# Fitting a minibinder to a Granulibacter cytosolic protein

An isoleucine sits on one of the target's helices, offering a greasy side chain to the binder right beside a negatively charged glutamate. What suits a surface that mixes oil and charge so closely? Our target is a cytosolic protein from Granulibacter bethesdensis, possibly a single domain of it, and our binder is a 94-residue minibinder. Every structure and every shift in binding here comes from computation, not experiment.

Target sequence: MYNQLIIQSYQNSIYLLSITEMCPSAILPEIEDYEKISGGSTWKNRVIGFIEACCNTGIAEIDTGREISAQEAIDNLKNTVRKIENGAPWYGYQLYSTAYGKELIKTFNIDEVNAPLSWSFLEWAKLHLLK

Starting binder: MLEEIKKVVKEALELVEKEPKVEIDFDIDKDIEELEEKLKGLTDGEKELVIRRYTYRLAHKLREYKDDILNKGGSEEIAEKVAKKAQELVDMVD

Here is the predicted structure of the unmutated complex.
């Protein structure tokens, strides 16, 4: 929760969400890259939690290319092995910020990937992401 | 990196073009130009992550073409080659 790499990865993805859409496979890449070396396995659950929190707080929505609910999209992520041949959930869904999300993320004053940790982001994240 | 991504996608699209029932619905040259415009003003770290995201999206499009070939009774050999190109794109940015 806990170490700076994890918090930095969450902040980077929140910032990138404000400027571009992201498929689930592109979320929290610093954690994924670290776990490829360390052998950790938390990345998938963290990405699902990230998407769920962003949707529940209204800062993001999922474009699935189909008319399904956000909860169904999250369930599909949980039930699909992340491989390009398994298709849409991990590579075809797109998480994108809402107008409310863009305005909220601006208040964090994050101006680049790997920016110093924002205190206002951290307060928000403790309530919604870093449980 | 963008030139190699574009090359792999073009090779895949040449394969898809051999399947007359499958319609190609995007222009990789135009998409890359638009991406390059979006990358202006971003740091190197930001560019890398945006390029990774875009490349995953391309890989997914190629997988959709592979599925479309199979669903329309096309060549399994061509579909498999297109799927391998999609995996190649993922491998380039992982």
């Amino acid at each position: 929760m806990y170490n700076q790499l994890i918090i930095q990865s969450y902040q980077n993805s929140i910032y990138l969400l404000s400027i571009t859409e992201m498929c689930p496979s592109a979320i929290l890449p610093e954690i994924e890259d670290y776990e490829k070396i360390s052998g950790g396995s938390t990345w998938k659950n963290r990405v699902i939690g990230f998407i769920e929190a962003c949707c529940n707080t209204g800062i993001a929505e999922i474009d699935t290319g189909r008319e399904i609910s956000a909860q169904e999209a999250i369930d599909n992520l949980k039930n699909t092995v992340r491989k390009i041949e398994n298709g849409a959930p991990w590579y075809g869904y797109q998480l994108y910020s809402t107008a409310y999300g863009k305005e909220l993320i601006k208040t964090f004053n994050i101006d680049e990937v790997n920016a110093p940790l924002s205190w206002s982001f951290l307060e928000w994240a403790k309530l919604h992401l870093l449980k | 990196m963008l030139e190699e991504i574009k090359k792999v996608v073009k090779e895949a699209l040449e394969l898809v073009e051999k399947e007359p029932k499958v319609e190609i619905d995007f222009d990789i040259d135009k998409d890359i130009e638009e991406l390059e415009e979006k990358l202006k003003g971003l740091t190197d770290g930001e560019k890398e992550l945006v390029i990774r995201r875009y490349t995953y999206r391309l890989a997914h499009k190629l997988r959709e073409y592979k599925d479309d070939i199979l669903n329309k009774g096309g060549s399994e050999e061509i579909a498999e080659k297109v799927a391998k190109k999609a995996q190649e794109l993922v491998d380039m940015v992982d």

The binder's helix 3 runs across the site. Its E46 and L49 meet the target's V113, its R53 and Y56 lie against the target's A26, and its A59 reaches that isoleucine, I84. The binder's helix 4 also meets I84, through Q87 and V90. Each candidate is built on the current lead and compared with it, beginning with this design.

## Helix 3 and the neighbouring face of helix 4

Problem: Weaker or stronger in the prediction: the binder with R52->W and Y56->L, both in helix 3?

Solution: Much weaker, as modelled, so neither edit stays. In the lead, R52 forms a salt bridge with the target's D33, and Y56 rests against the target's C23, S25, A26 and Y91. The candidate cannot be placed reliably on the target. Losing the charge pair, the ring or both could be responsible.

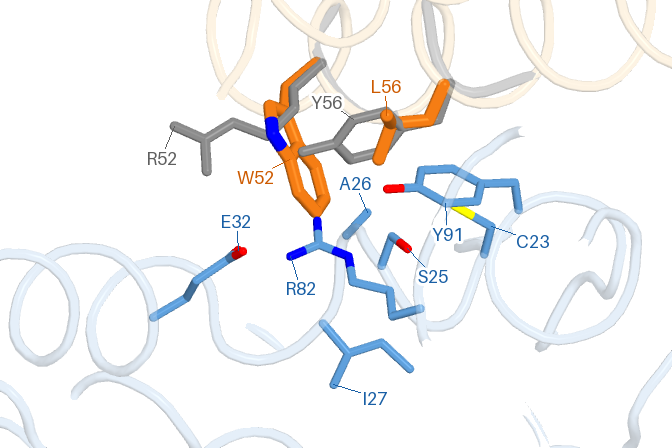
Y56->L and R52->W overlaid on the starting design near the target's C23, S25, A26, E32 and Y91, with old side chains gray, new ones orange and target residues blue. The close-ups each come from a single predicted structure, whose polar contacts are dashed; the text counts only contacts that most of the models share.

Problem: Is A83->L, in the binder's helix 4, an edit we would expect to regret ordering?

Solution: No, predicted binding improves, and this becomes the current lead. Alanine has no lasting contact, whereas leucine reaches the target's E85, plausibly lying along the glutamate's nonpolar stem. Nearby, the binder's V90 gains the target's Y91, while the binder's H60 and R63 let go of the target's G87 and E85, respectively.

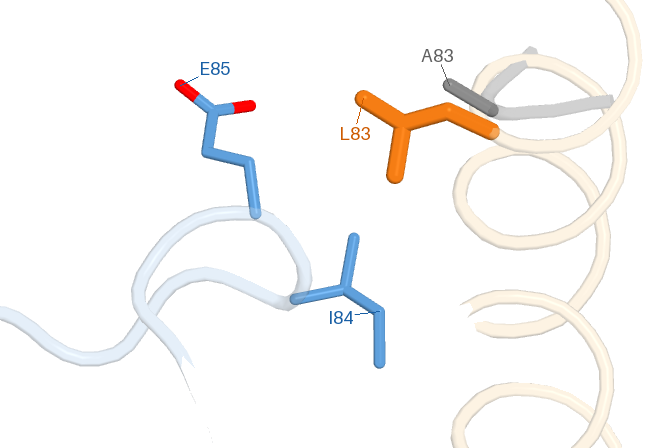
A83->L beside the target's I84 and E85.

Problem: What is the impact of the binder's helix 3 edits R52->Y and Y56->K on computed binding strength?

Solution: Computed strength falls sharply, and the lead stands. Ring and positive charge effectively trade places, removing the arginine that pairs with the target's D33 and the tyrosine that meets its Y91. No dependable bound arrangement emerges, which suggests that these chemical groups are useful only where suitable partners face them.

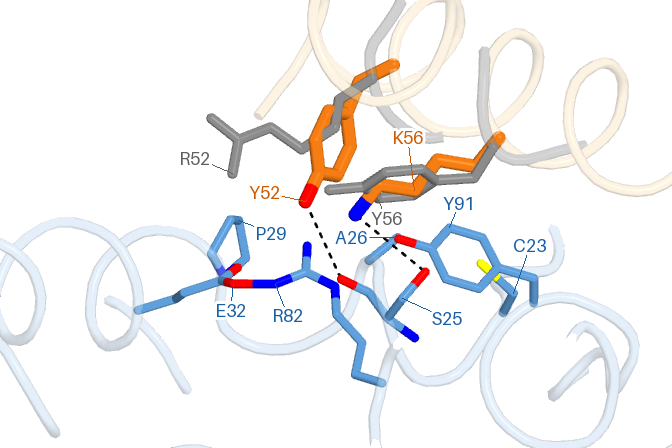
Y56->K and R52->Y with the target's C23, S25, A26, P29, E32 and Y91.

Problem: Do E46->Q and Y56->I, along the binder's helix 3, improve complementarity at the interface?

Solution: No, modelled binding worsens greatly, and both are dropped. E46 lies against the target's E112 and V113, so glutamine might relieve a meeting of negative charges. But isoleucine lacks the broad ring that Y56 spreads from the target's C23 to Y91. That loss is a plausible cause, though the edits come together and the candidate's placement is too uncertain to read.

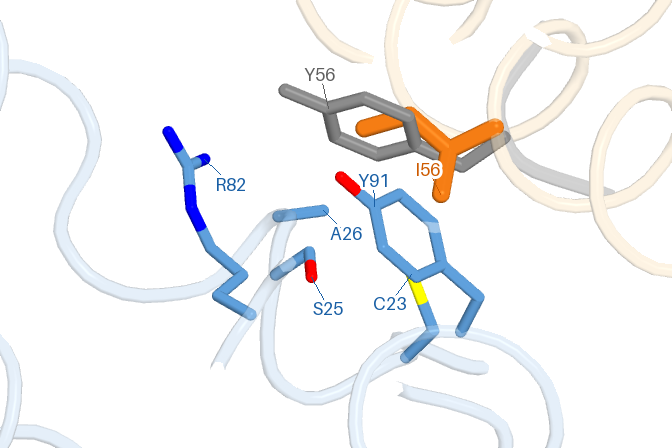
Y56->I among the target's C23, S25, A26, R82 and Y91.

Problem: Could E46->Q with R53->T, in the same helix, weaken the interaction?

Solution: Unlikely; it is predicted to stay similar, and the lead is retained. Q46 exchanges the target's E112 and V113 for packing and a hydrogen bond with its Y15. T53 gives up arginine's contacts with the target's T20, M22 and A26 but hydrogen-bonds to the backbone of its C23. The binder's R63 also regains the target's E85. Gains and losses may cancel, and seeing Q46 tolerated here points suspicion at I56 in the previous candidate.

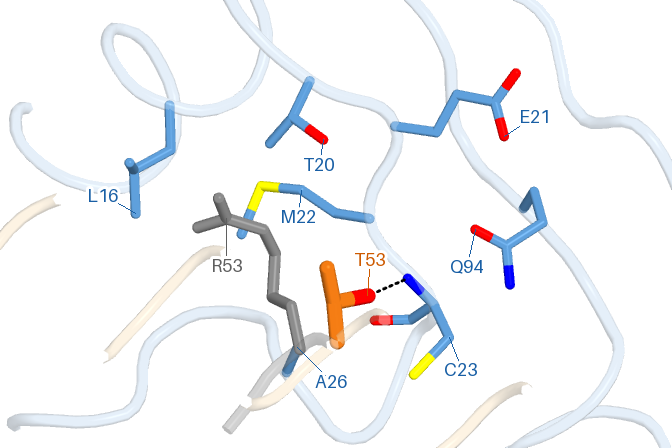
R53->T near the target's T20, E21, M22, C23 and A26.

## Around the target's I84 and E85

Problem: Is the binder predicted to hold more weakly or more strongly with R63->E, late in helix 3?

Solution: Far more weakly, by the prediction, so R63 stays. Arginine leans on the target's I84 and G87. Glutamate touches the target's I84 and E85 and hydrogen-bonds to its N86 and G87 backbone, while the binder's H60 loses the target's A88. Placing a negative charge beside E85 probably costs more than the new hydrogen bonds repay.

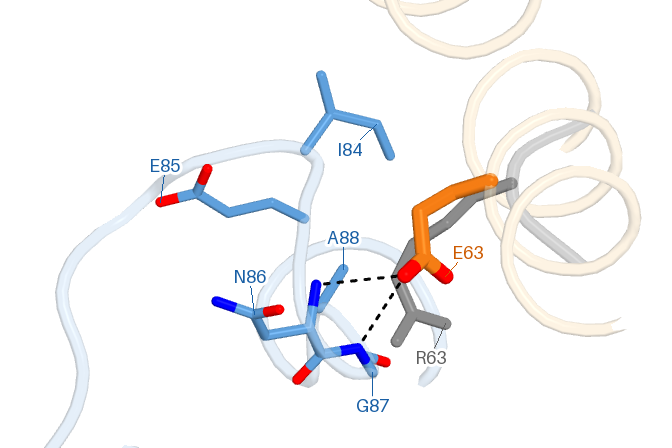
R63->E alongside the target's I84, E85, N86, G87 and A88.

Problem: Would we regret ordering the binder with A86->Y, in helix 4?

Solution: Probably; expected binding gets much worse, and the edit is set aside. Alanine only grazes the target's I84, which might look like room to grow. With tyrosine, however, the binder finds no convincing position on the target. The gap may simply be too narrow for a ring.

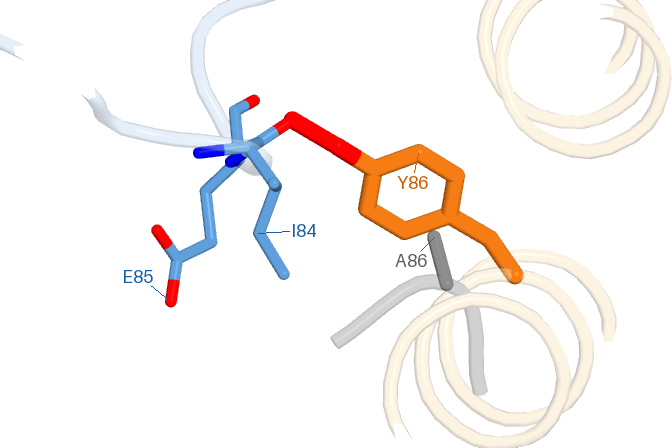
A86->Y next to the target's I84 and E85.

Problem: How does A59->E, in the binder's helix 3, affect predicted binding strength?

Solution: Predicted strength decreases steeply, so alanine is kept. In the current lead, A59 just brushes the target's I84, and with glutamate the complex is too uncertain to assign contacts. A longer, charged side chain would presumably have to shed water against a hydrophobic surface that offers nothing in exchange.

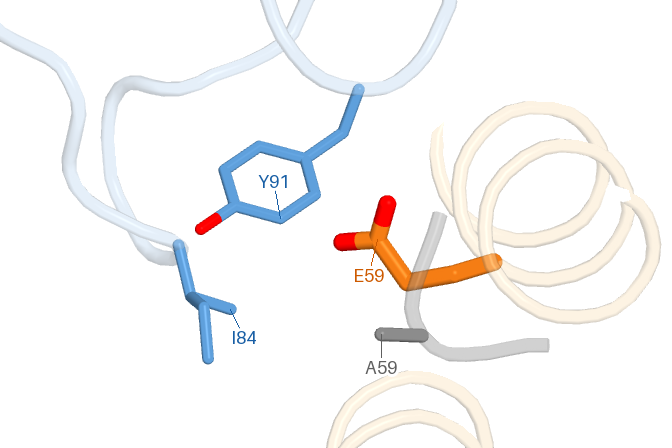
A59->E facing the target's I84 and Y91.

Problem: Do Y56->I in helix 3 and Q87->W in helix 4 give the binder a better fit?

Solution: No, computed binding is far poorer, and neither is carried forward. The lead sets Y56 against the target's C23, S25, A26 and Y91, and Q87 against its I84. The candidate has no trustworthy docking. Tryptophan might crowd I84, but the other candidates lacking Y56 fare badly too, so we cannot judge W87 alone.

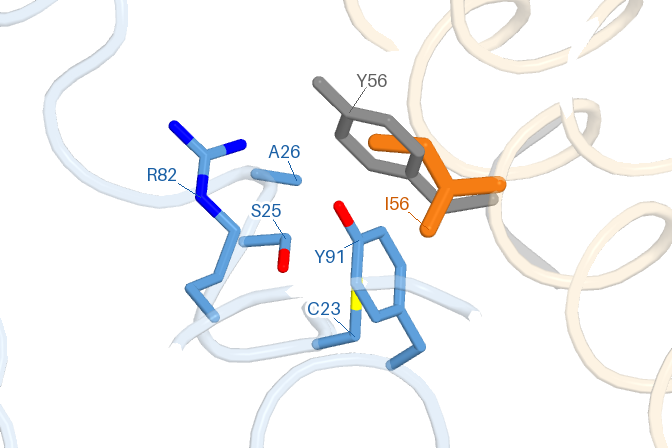
Y56->I shown with the target's C23, S25, A26, R82 and Y91.

Problem: Could L83->K, in the binder's helix 4, loosen its modelled hold on the target?

Solution: Yes, the modelled interaction weakens, and leucine stays. Lysine might seem a natural partner for the target's E85, yet it makes no stable contact, and leucine's packing on E85 disappears. Since alanine also ranks below leucine, this position seems to reward nonpolar reach more than opposite charge.

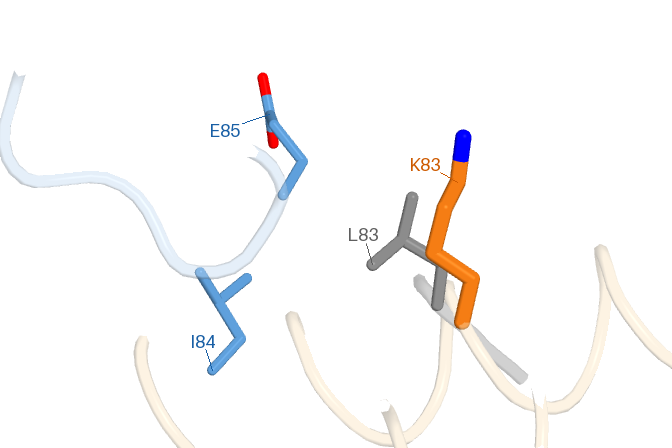
L83->K close to the target's I84 and E85.

## Helix 2 and the first half of helix 3

Problem: Weaker or stronger, as computed: the binder with E33->D, in helix 2?

Solution: Neither; computed binding is about the same, and the lead is unchanged. Neither glutamate nor aspartate keeps in touch with the target here. Shortening a side chain outside the interface while preserving its charge presumably gives the target little to notice.

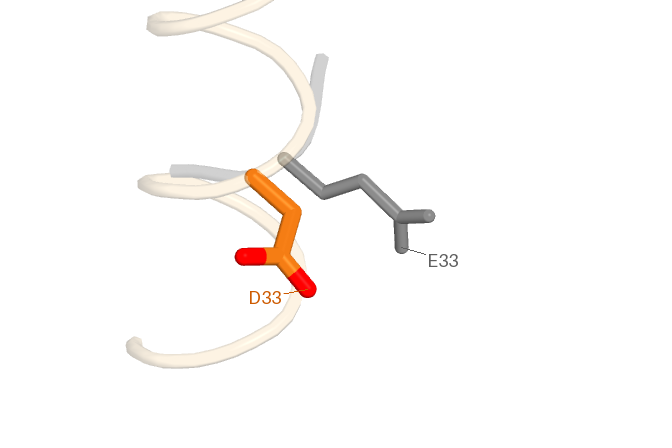
E33->D on the binder, with no target residue near enough to draw.

Problem: Going by the prediction, is R53->N in the binder's helix 3 an order we would regret?

Solution: No, predicted binding improves greatly, and this candidate takes over as the current lead. Arginine lies against the target's T20, M22 and A26. Asparagine keeps M22 and A26 and adds hydrogen bonds to the target's backbone at E21 and C23. A compact, neutral side chain appears to suit this loop better than a long, charged one, though this comparison cannot separate fit from hydrogen bonding.

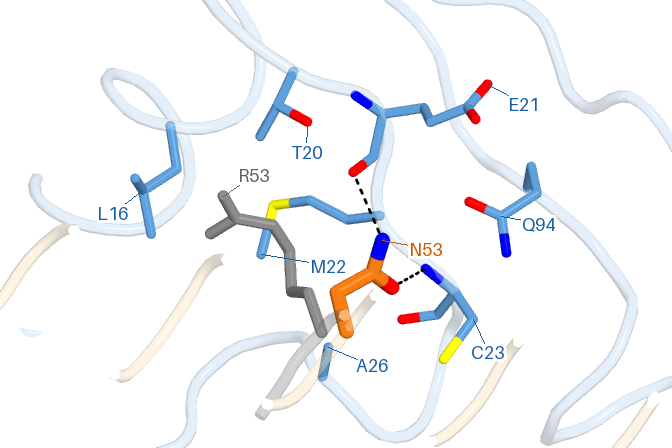
R53->N by the target's T20, E21, M22, C23 and A26.

Problem: What does E46->R, early in the binder's helix 3, do to modelled binding strength?

Solution: Modelled strength decreases, so E46 remains. Glutamate touches the target's E112 and V113 and hydrogen-bonds to the V113 backbone. Arginine keeps that packing, forms a salt bridge with E112, and both touches and hydrogen-bonds to the target's Y15. The binder's T43 and D94 gain hydrogen bonds too. The V113 backbone bond is lost, which may matter, but the contacts do not really explain the decline.

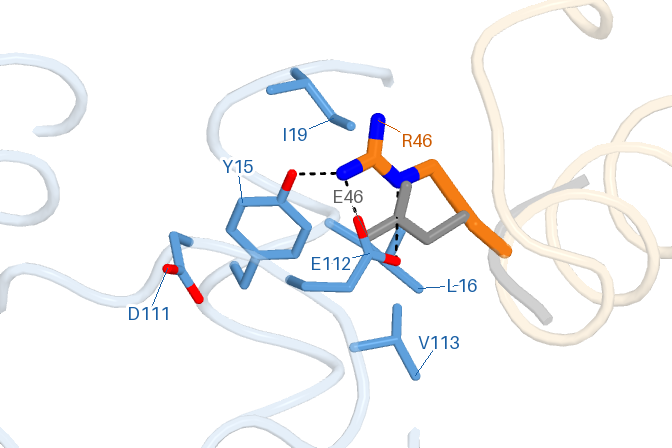
E46->R with the target's Y15, E112 and V113.

## Facing the target's I84 and Y91

Problem: Does A59->L, in the binder's helix 3, make the surfaces more complementary?

Solution: No, binding is predicted to worsen severely, and the edit is discarded. Alanine touches the target's I84, and leucine reaches its Y91 as well. Meanwhile, the binder's L83 shifts from the target's E85 to I84, and the binder's R52 and D94 pick up the target's E32 and K36. These scattered changes suggest that the extra bulk pushes the binder into a less favorable seat.

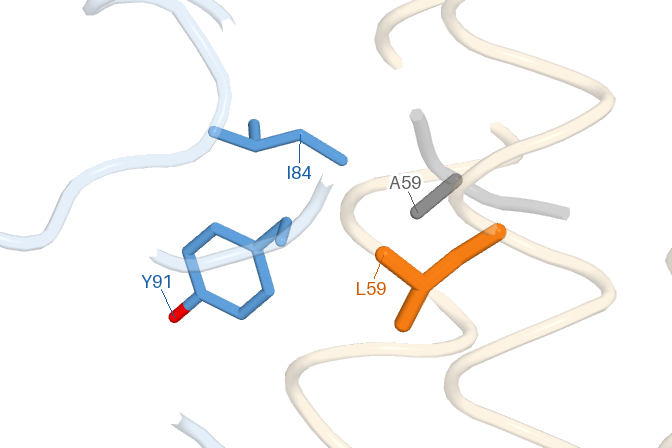
A59->L opposite the target's I84 and Y91.

Problem: Might V90->L, in the binder's helix 4, weaken the interaction?

Solution: Unlikely; it is expected to remain similar, and we keep valine. Both side chains meet the target's I84 and Y91. With leucine, the binder's A59 and Q87 lose I84, and its D94 loses a salt bridge to the target's R82. The contacts leave open why those losses cost so little.

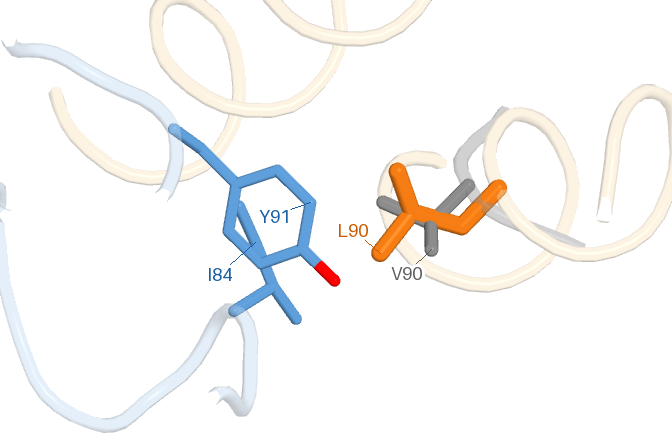
V90->L beside the target's I84 and Y91.

Problem: Should we expect a weaker or a stronger binder with A59->W, back in helix 3?

Solution: A much weaker one, according to the prediction, and the lead holds. Alanine's methyl group tucks against the target's I84, whereas tryptophan leaves no credible bound geometry. Charged, aliphatic and aromatic replacements have all fared badly here, so size is the likeliest common problem.

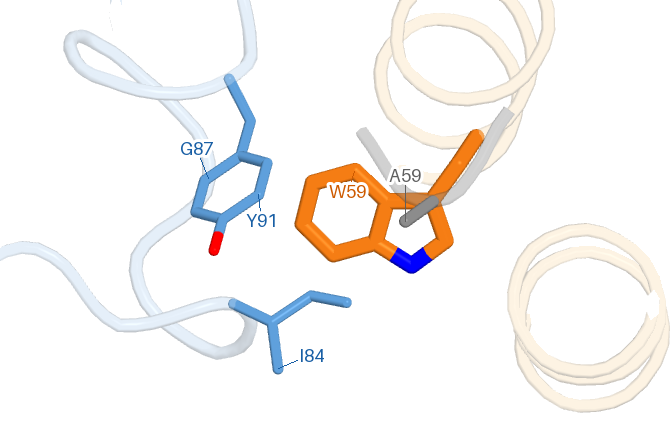
A59->W near the target's I84, G87 and Y91.

## Along the length of helix 3

Problem: Would ordering G45->K with R63->K, toward opposite ends of the binder's helix 3, give us cause for regret?

Solution: No, computed binding improves, and both edits join the current lead. Glycine has no persistent contact, while K45 rests on the target's V113. K63 preserves arginine's contacts in the lead, with the target's I84, E85 and G87, and the binder's H60 regains G87. Lysine favors a helix more than glycine does and may suit the acidic loop around V113, but neither edit can claim the gain alone.

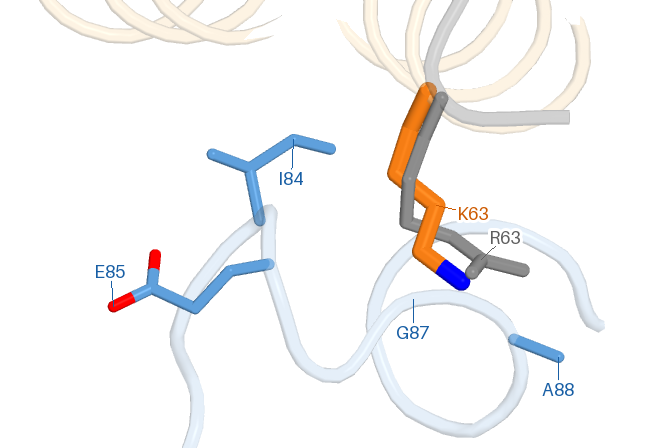
R63->K with the target's I84, E85, G87 and A88.

Problem: What impact does N53->I, in the binder's helix 3, have on expected binding strength?

Solution: Expected strength is essentially unaffected, and asparagine stays. Isoleucine touches the target's M22 but gives up its A26 and the backbone hydrogen bonds at E21 and C23. The binder's R57 also loses the target's E21 and Q94. Those hydrogen bonds therefore seem dispensable. Asparagine and isoleucine share moderate size and no charge, which may matter more. The smaller threonine only matches arginine, although its accompanying edit clouds that comparison.

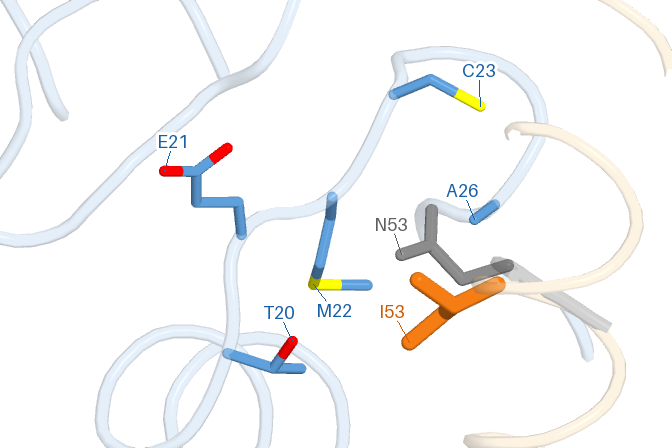
N53->I alongside the target's T20, E21, M22, C23 and A26.

## The whole interface

The best design overall carries G45->K, R53->N, R63->K and A83->L. It is predicted to bind far better than the start, with a confidently modelled interface.

Final binder: MLEEIKKVVKEALELVEKEPKVEIDFDIDKDIEELEEKLKGLTDKEKELVIRNYTYRLAHKLKEYKDDILNKGGSEEIAEKVLKKAQELVDMVD

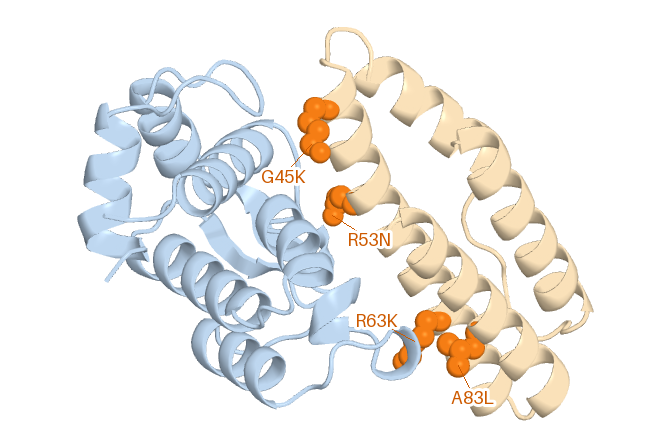
The whole final complex, with the target pale blue, the binder pale orange and side chains that differ from the start as orange spheres.

So what does this target want? The predictions favor a binder whose helix 3 carries most of the interface: L49 against the target's L16, P29 and V113, R52 paired with its acidic E32 and D33, and the rings of Y56 and H60 against its Y91. The case for R52 and Y56 rests on paired edits, and that for L49 and H60 on contacts alone.

They also favor a medium-sized, uncharged residue at binder position 53, facing the target's M22, and leucine at 83, reaching the target's E85. On the binder, glutamate is preferred to arginine at 46, lysines at 45 and 63 help as a pair, and valine or leucine serves at 90.

What the predictions discourage, besides giving up the binder's Y56, is bulk at its positions 59 and 86 and negative charge at 59 and 63. Keep both alanines small, leaving room for the target's I84.